The target is the ribosomal silencing factor RsfS from Atribacterota.

Target sequence: MNPKEKCLIVLEVADEKKMQDVVVLDLRNVFPVADYWIIGSAATFIQTKAIAEEIKKTLDSYSVQPFHIEGFDAGEWILMDYGDVIVHIFREEERQYYQLEKLWRNALLVYSKELQVNKFNEID

Starting nanobody, numbered sequentially along the chain: QLQLVESGGGLVQAGGSMRLSCAASRNIDGYVVGWHRQAPGKQRELVAKIYEDYIYYADSVKGRFTISRDNTKNTVYLQMNSLKVEDTAVYYCAAHDRRRWQYYWGQGTQVTVSS

Co-folded model of the target and the binder:
Amino acid sequence: MNPKEKCLIVLEVADEKKMQDVVVLDLRNVFPVADYWIIGSAATFIQTKAIAEEIKKTLDSYSVQPFHIEGFDAGEWILMDYGDVIVHIFREEERQYYQLEKLWRNALLVYSKELQVNKFNEID
Amino acid sequence: QLQLVESGGGLVQAGGSMRLSCAASRNIDGYVVGWHRQAPGKQRELVAKIYEDYIYYADSVKGRFTISRDNTKNTVYLQMNSLKVEDTAVYYCAAHDRRRWQYYWGQGTQVTVSS
């Protein structure tokens, strides 16, 4: 499965689970060891864990296994590494504290529901 | 400060093999280390990465390329077999320290696969 397909599946799950402020960043020329980041948030630890579980369940059904998962037990910042795509699921308070997407201001924003950006048809 | 130095690139015929090395200036235990490549006119792309015992390969190289590490030498290798003209690119070693939010790139090594 190519990284665009992984992103689209994750975005569909994020929408179903009402993940908030979801963005996708293209980091191919900026960040090592991944091509895309998907970043979003939820209000509670219970919600962040539920989103992570549904993403994993859905990708497992496509025989797509994670490289590594961190932070699931606490649920404050869950990192799901699928190799070329990394999913960051924050509790809202932790997202405001870390402001992870601001570290990559030179990254290409490929998707934001809030800003009405969807550039998946324009990326190779 | 971590420095990464790639070596082993060059010219090879299609179907051939080549091994790239990435020597780190210090211990890289706990880092995610990966190989990226950038072909002319294309975006840089992840080829393979290793973290502890976890290994990832891009679909385009799976079954042909093998990433490995030697912690005693602070070195990560990319063994490239059954090379194709499409594998022609500059290959970059990269490392990411997730604990300190730090990342490093090497300068790259050219791999050219001729038909």
């Amino acid at each position: 499965m190519n990284p665009k397909e992984k992103c689209l599946i994750v975005l569909e799950v994020a929408d179903e689970k009402k993940m908030q402020d979801v963005v996708v960043l293209d980091l191919r020329n900026v960040f090592p060891v991944a091509d895309y980041w998907i970043i979003g948030s939820a209000a509670t630890f219970i919600q962040t864990k539920a989103i992570a579980e549904e993403i994993k369940k859905t990708l497992d059904s496509y025989s797509v296994q994670p490289f590594h998962i961190e932070g699931f037990d606490a649920g404050e910042w869950i990192l799901m590494d699928y190799g070329d795509v990394i999913v960051h699921i924050f509790r809202e308070e932790e997202r405001q504290y870390y402001q992870l997407e601001k570290l990559w201001r030179n990254a290409l924003l490929v998707y934001s529901k809030e800003l009405q950006v969807n550039k998946f048809n324009e990326i190779d | 400060q971590l420095q990464l130095v790639e070596s082993g690139g060059g010219l090879v015929q299609a179907g051939g093999s080549m091994r790239l090395s990435c020597a780190a200036s210090r211990n890289i235990d706990g880092y995610v280390v990966g190989w990226h490549r950038q072909a002319p006119g294309k975006q840089r792309e992840l080829v393979a990465k290793i973290y502890e015992d976890y290994i990832y390969y891009a679909d385009s190289v799976k079954g042909r390329f093998t990433i490995s590490r030697d912690n005693t030498k602070n070195t990560v290798y990319l063994q490239m077999n059954s090379l194709k003209v499409e594998d022609t690119a500059v290959y970059y070693c990269a490392a990411h320290d997730r604990r300190r939010w730090q990342y490093y790139w090497g300068q790259g090594t050219q791999v050219t696969v001729s038909s």

All structures and outcomes described here are model predictions, and none has been checked by experiment.

## Mutant 1

What does R98Y, in the nanobody's CDR3, do to the starting design?

Result: Predicted binding is about the same, so the starting design remains the template, the best design so far. Binder Arg98 forms salt bridges with target Glu70 and Asp81. Tyrosine instead lies against target His68, Leu79 and Asp81 and hydrogen-bonds to Asp81, which may make up for the lost charge pairing.

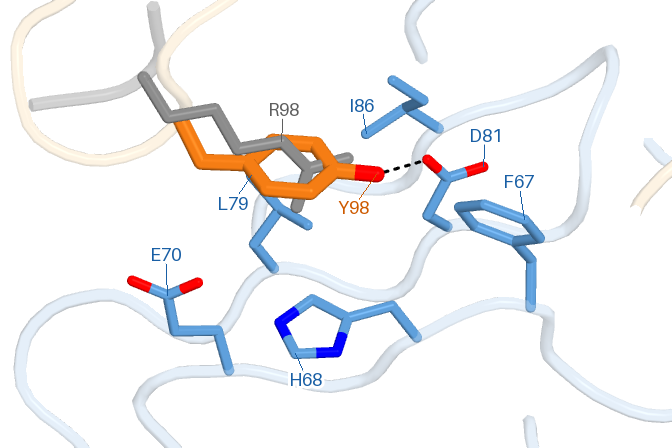
R98Y near target His68, Glu70, Leu79 and Asp81, with the old side chain gray, the new one orange and target residues blue. Only one of the repeated predictions is pictured each time, with dashes for its possible hydrogen bonds; the text follows the consensus of the predictions, so the two can differ.

## Mutant 2

How does the binder fare with V32K in CDR1 and I50L in CDR2?

Result: It is predicted to bind worse, and neither change is kept. Binder Lys32 retains valine's contact with target Val33 and adds salt bridges to Asp35 and Asp81, while binder position 50 loses a marginal contact with target Phe67. The pose shifts, and binder Lys49 gains a salt bridge to target Asp35 but loses its Val33 backbone hydrogen bond and Phe67 packing. The new charge pairs may not repay that disturbance.

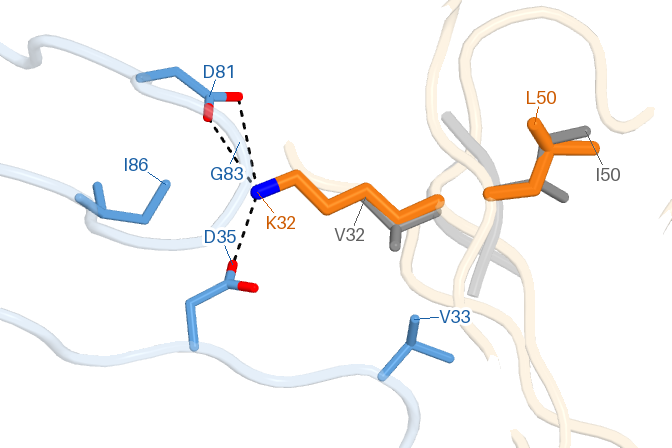
V32K and I50L near target Val33, Asp35 and Asp81, with the old binder laid onto the new pose.

## Mutant 3

What follows from combining K49R and Y56F in CDR2?

Result: This is a far poorer predicted binder, and the template stands. In the template, binder Lys49 hydrogen-bonds to the backbone of target Val33 and Gly83 and pairs with Asp81, while binder Tyr56 rests on target Phe67, Gly83 and Asp84. The mutant cannot be placed reliably on the target, so its contacts cannot show which change is responsible.

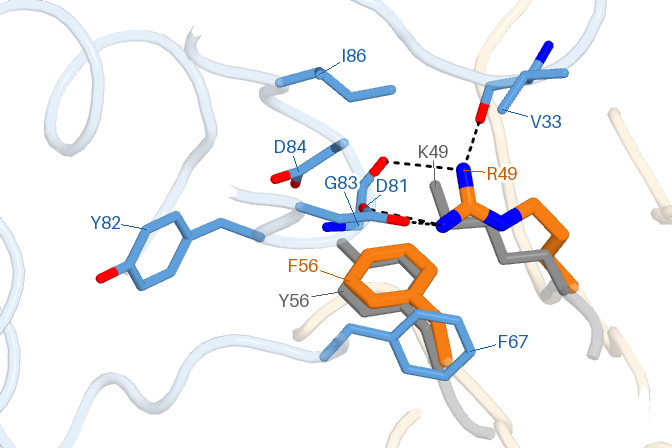
K49R and Y56F with target Val33, Phe67, Asp81, Gly83 and Asp84.

## Mutant 4

What is the effect of Y56K in CDR2 together with A95R in CDR3?

Result: The mutant is predicted to bind much worse and is dropped. It removes the binder's ring from beside target Phe67 and puts a long, charged side chain where binder Ala95 only grazes target Pro32. Either could be disruptive, but no dependable pose emerges to settle the matter.

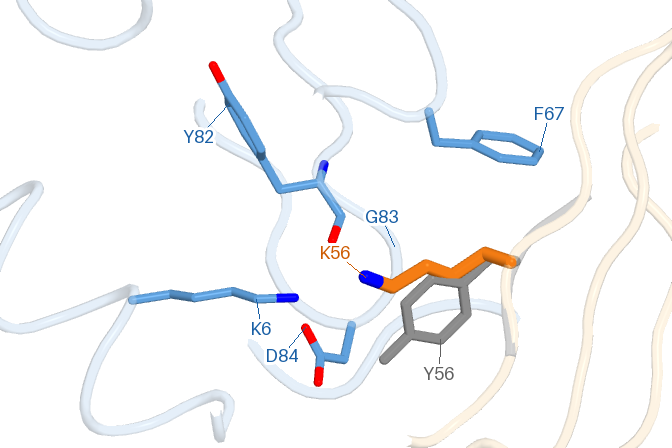
Y56K near target Lys6, Phe67 and Asp84, with the mutant laid onto the earlier design's pose.

## Mutant 5

Does W101L, in CDR3, alter predicted binding?

Result: It makes little difference, and the template is retained. Binder Trp101 touches target Trp37, Trp77 and Leu100, whereas leucine reaches only Leu100. Elsewhere, binder Arg98 gains contact with target Leu79 and binder Tyr103 with target Phe31, possibly offsetting the loss.

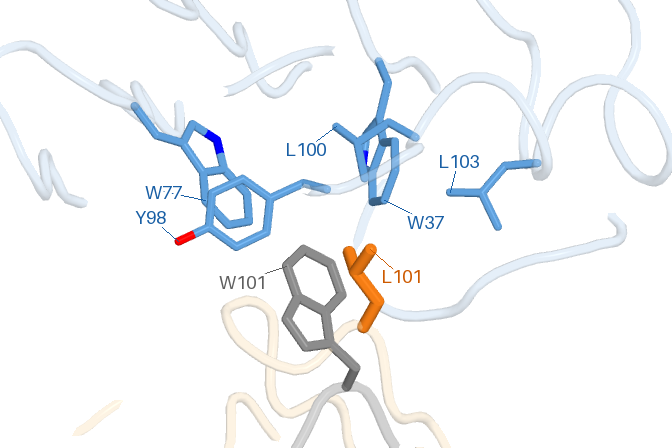
W101L beside target Trp37, Trp77 and Leu100.

## Mutant 6

What about W101F at the same position?

Result: Predicted binding is again comparable, so tryptophan stays. Phenylalanine preserves the contacts with target Trp37, Trp77 and Leu100 and adds Leu103. A smaller aromatic ring appears to suit this hydrophobic patch without offering an advantage.

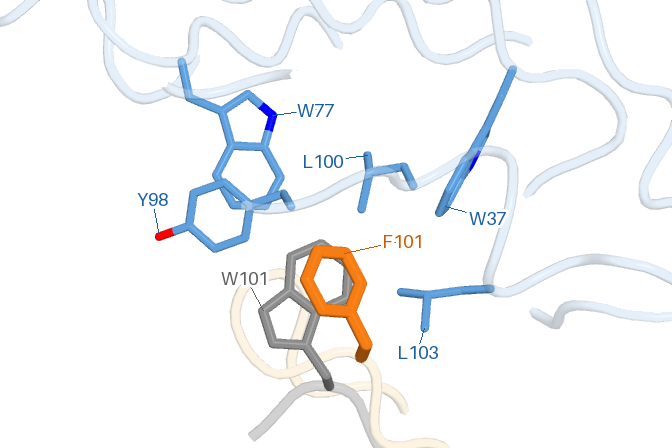
W101F beside target Trp37, Trp77, Leu100 and Leu103.

## Mutant 7

How do G30A in CDR1 and Y103F in CDR3 affect the design?

Result: The mutant is predicted to bind about as well as the template and is not adopted. Binder position 30 makes no lasting target contact as either residue. Binder Phe103 meets target Pro32 and Trp104 just as tyrosine does, suggesting that the hydroxyl contributes little.

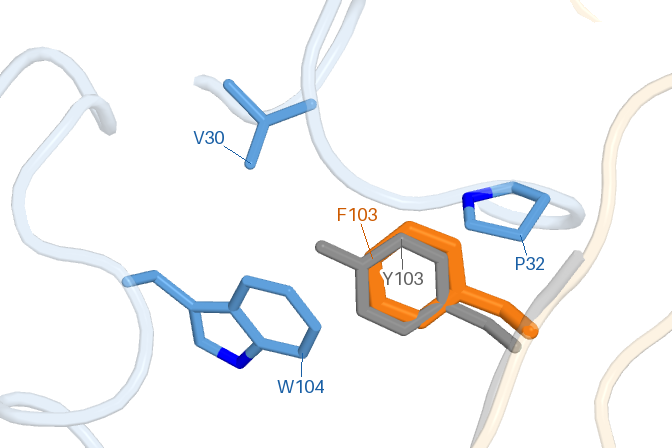
Y103F with target Val30, Pro32 and Trp104.

## Mutant 8

What happens with H96M in CDR3?

Result: The mutant is predicted to bind better and becomes the template. Binder His96 contacts target Phe31 and Val33, while methionine contacts only Val33. Nearby, binder Trp101 now reaches target Leu79, and binder Tyr103 reaches target Phe31. A flexible, nonpolar side chain may suit this hydrophobic target loop better than a polar ring and let its neighbors settle in.

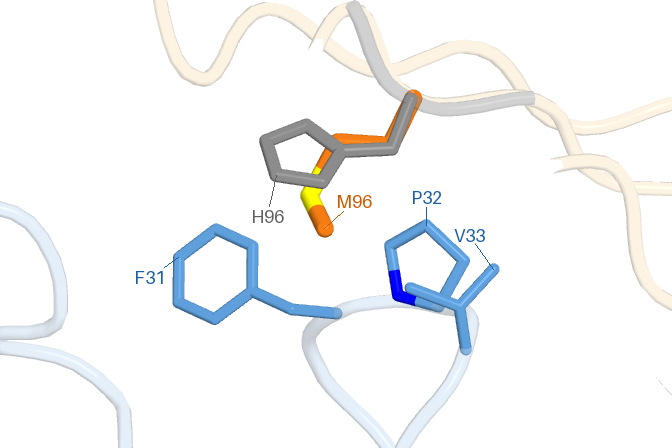
H96M against target Phe31, Pro32 and Val33.

## Mutant 9

How does the new template respond to Y51A in CDR2 and W101R in CDR3?

Result: The pair gives a poorer predicted binder and is discarded. Binder Ala51 loses tyrosine's packing against target Phe67 and His68. Binder Arg101 keeps target Trp77 but gives up Trp37 and Leu79. New hydrogen bonds from binder Asp53 and Tyr54 apparently cannot replace the aromatic packing, though the cost of each change is unresolved.

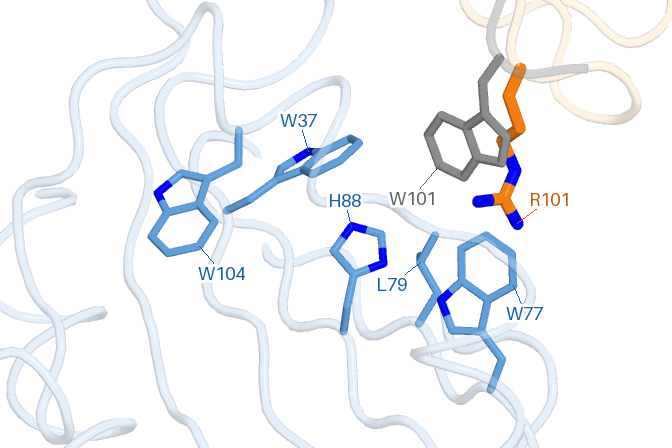
W101R among target Trp37, Trp77 and Leu79.

## Mutant 10

What comes of K49R in CDR2 with R98S in CDR3?

Result: The mutant is predicted to bind far worse, leaving the template in place. Binder Lys49 and Arg98 both pair with target Asp81 in the template, and Arg98 also with Glu70; the mutant has no trustworthy pose. Both mutants containing K49R fare very poorly, hinting that arginine fits lysine's hydrogen-bond network badly, but neither tests it alone.

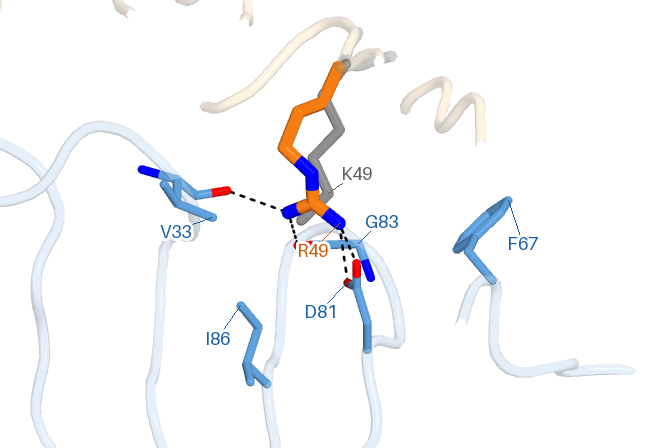
K49R with target Val33, Phe67, Asp81 and Gly83.

## Mutant 11

What does Y103G, in CDR3, do?

Result: It yields a better predicted binder and joins H96M in the template. Binder Tyr103 lies against target Phe31, Pro32 and Trp104, whereas glycine only brushes Pro32. Lost contacts do not explain the gain. Perhaps removing the side chain gives CDR3 room or flexibility to sit more favorably.

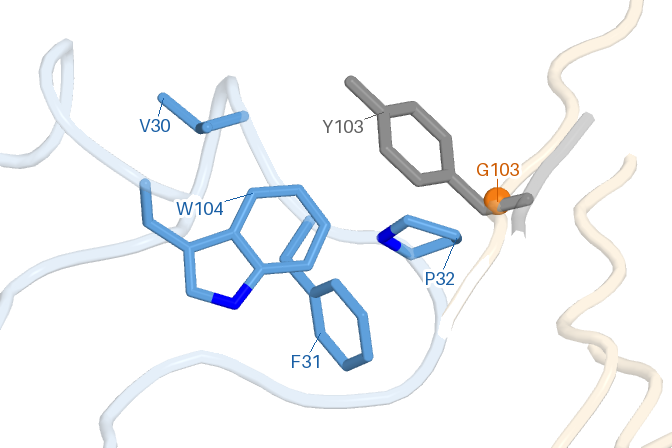
Y103G near target Phe31, Pro32 and Trp104.

## Mutant 12

How does W101L fare on a template carrying Met96 and Gly103?

Result: This time the mutant is predicted to bind worse, and tryptophan is kept. Binder Trp101 now contacts target Phe31, Trp37, Trp77, Leu79 and Leu103, and leucine misses Phe31 and Leu79. The same change is neutral in mutant 5, so the altered CDR3 seems to depend more on the large ring.

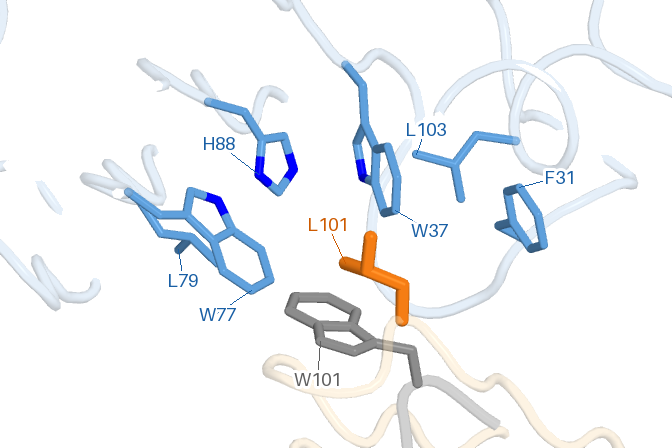
W101L among target Phe31, Trp37, Trp77, Leu79 and Leu103.

## Mutant 13

What is the outcome of Y56F in CDR2 plus R98K in CDR3?

Result: The mutant is predicted to bind better, and both changes enter the template. Binder Phe56 still rests on target Phe67, Gly83 and Asp84, without tyrosine's hydrogen bond to Asp84. Binder Lys98 keeps arginine's salt bridge to target Glu70. These contacts neither explain the gain nor assign it to one change. Tolerance of Y56F here does cast further suspicion on K49R in mutant 3.

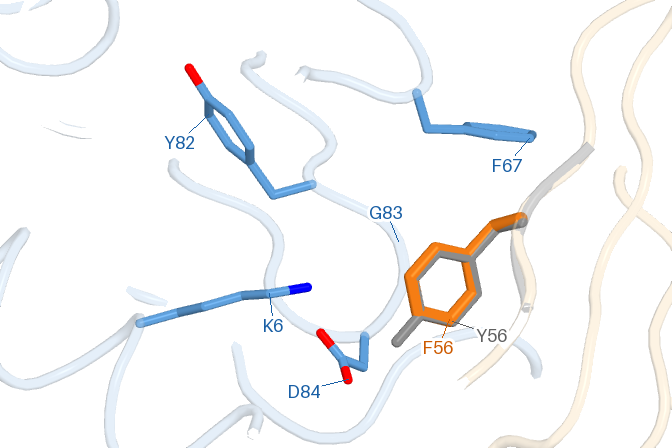
Y56F beside target Phe67, Gly83 and Asp84.

## Mutant 14

How do I55P in CDR2 and A94G in CDR3 compare with the template?

Result: They make a poorer predicted binder and are set aside. Binder position 55 skims target Phe67 either way, but binder Gly94 loses most of alanine's contact with target Pro32. Binder His36 moves its hydrogen bond from the backbone of target Val33 to that of Pro32, and binder Tyr51 and Tyr54 leave target His68. The missing methyl group, a proline-distorted CDR2, or both could be responsible.

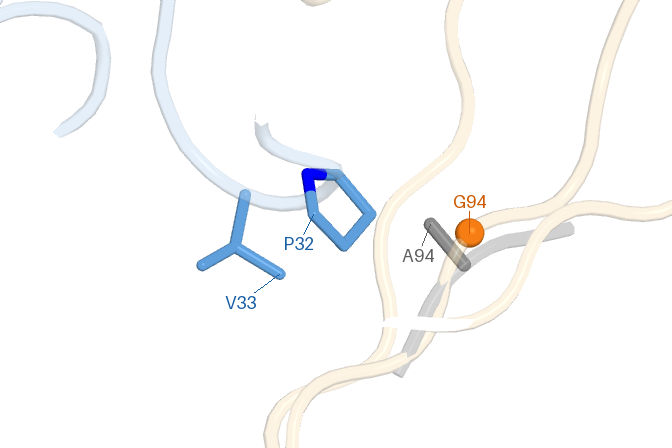
A94G next to target Pro32 and Val33.

## Mutant 15

What happens when Y54F in CDR2 accompanies G103V in CDR3?

Result: Predicted binding is far worse, so the template holds. Binder Phe54 keeps tyrosine's contact with target Phe67 but loses His68. Binder Val103 presses against target Phe31 and Pro32, where glycine makes little contact, and binder His36 again switches its hydrogen bond from target Val33 to Pro32. A branched side chain may crowd this loop, although the lost hydroxyl may also matter.

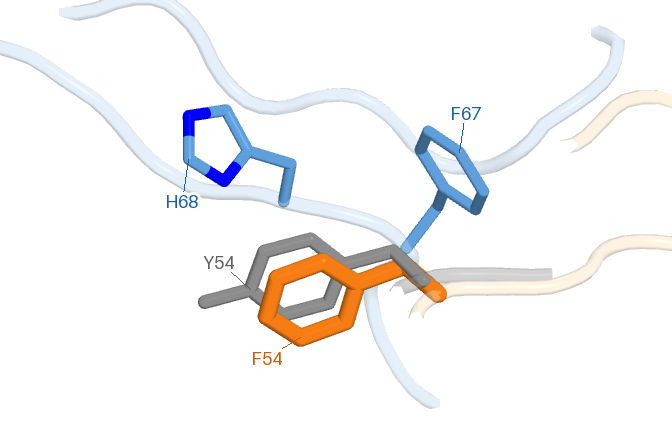
Y54F beside target Phe67 and His68.

## Mutant 16

What is the effect of V32A in CDR1 with F56L in CDR2?

Result: The mutant is a much poorer predicted binder and is not carried forward. Binder Ala32 scarcely reaches target Val33, on which valine rests. Binder Leu56 retains target Phe67 and Gly83 but loses Asp84. Both side chains shrink, so looser packing is a plausible cause, with neither change tested separately.

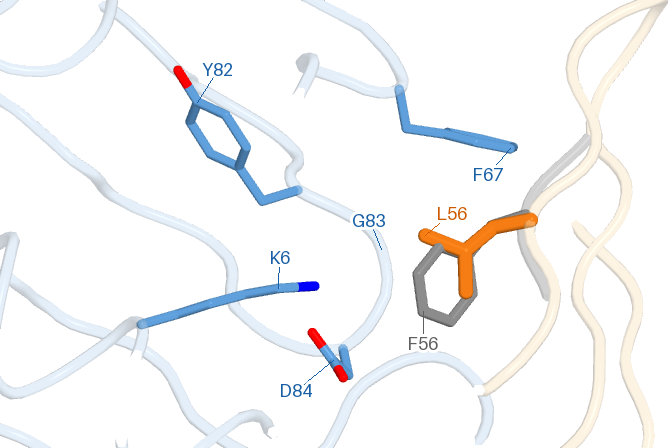
F56L with target Phe67, Gly83 and Asp84.

## What the target favors

The best design overall is mutant 13, which carries Y56F, H96M, R98K and Y103G. It is predicted to bind far better than the starting nanobody, and its interface is modelled with confidence.

Final sequence: QLQLVESGGGLVQAGGSMRLSCAASRNIDGYVVGWHRQAPGKQRELVAKIYEDYIFYADSVKGRFTISRDNTKNTVYLQMNSLKVEDTAVYYCAAMDKRRWQGYWGQGTQVTVSS

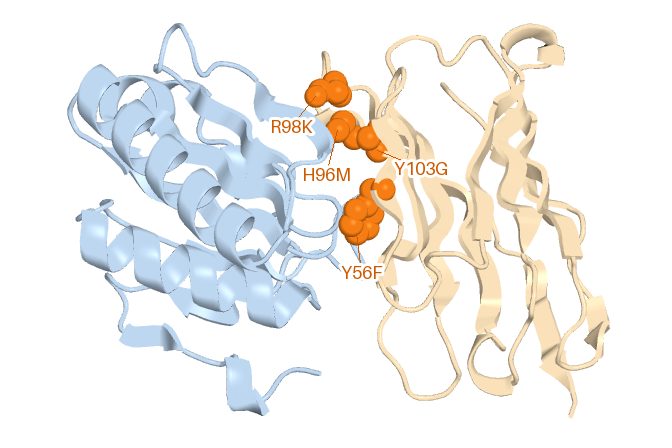
The whole final complex, with the target pale blue, the binder pale orange and side chains that differ from the start shown as orange spheres.

The predictions favor a binder that fits closely around the target's Phe31, Pro32 and Val33 loop with mostly nonpolar side chains. Binder Val32, Ala94, Met96 and framework Leu46 and Trp105 provide these, while framework His36 hydrogen-bonds to the loop's backbone. Binder Lys49 links that loop to target Asp81 and Gly83 and appears best left as lysine.

Aromatic residues are favored on either side. Binder Tyr51, Tyr54 and Phe56 gather around target Phe67, and binder Trp101 covers the patch containing target Trp37, Trp77 and Leu79. Binder Lys98 pairs with target Glu70, though tyrosine's neutral result in the starting design suggests that a charge there is not essential.

The predictions also favor glycine at binder position 103, despite its sparse contact. They argue against leucine at 101 once Met96 and Gly103 are present. On the less certain evidence of paired changes, they also discourage arginine at 49, lysine or alanine at 32, glycine at 94, valine at 103, and removing the rings at 51 or 56.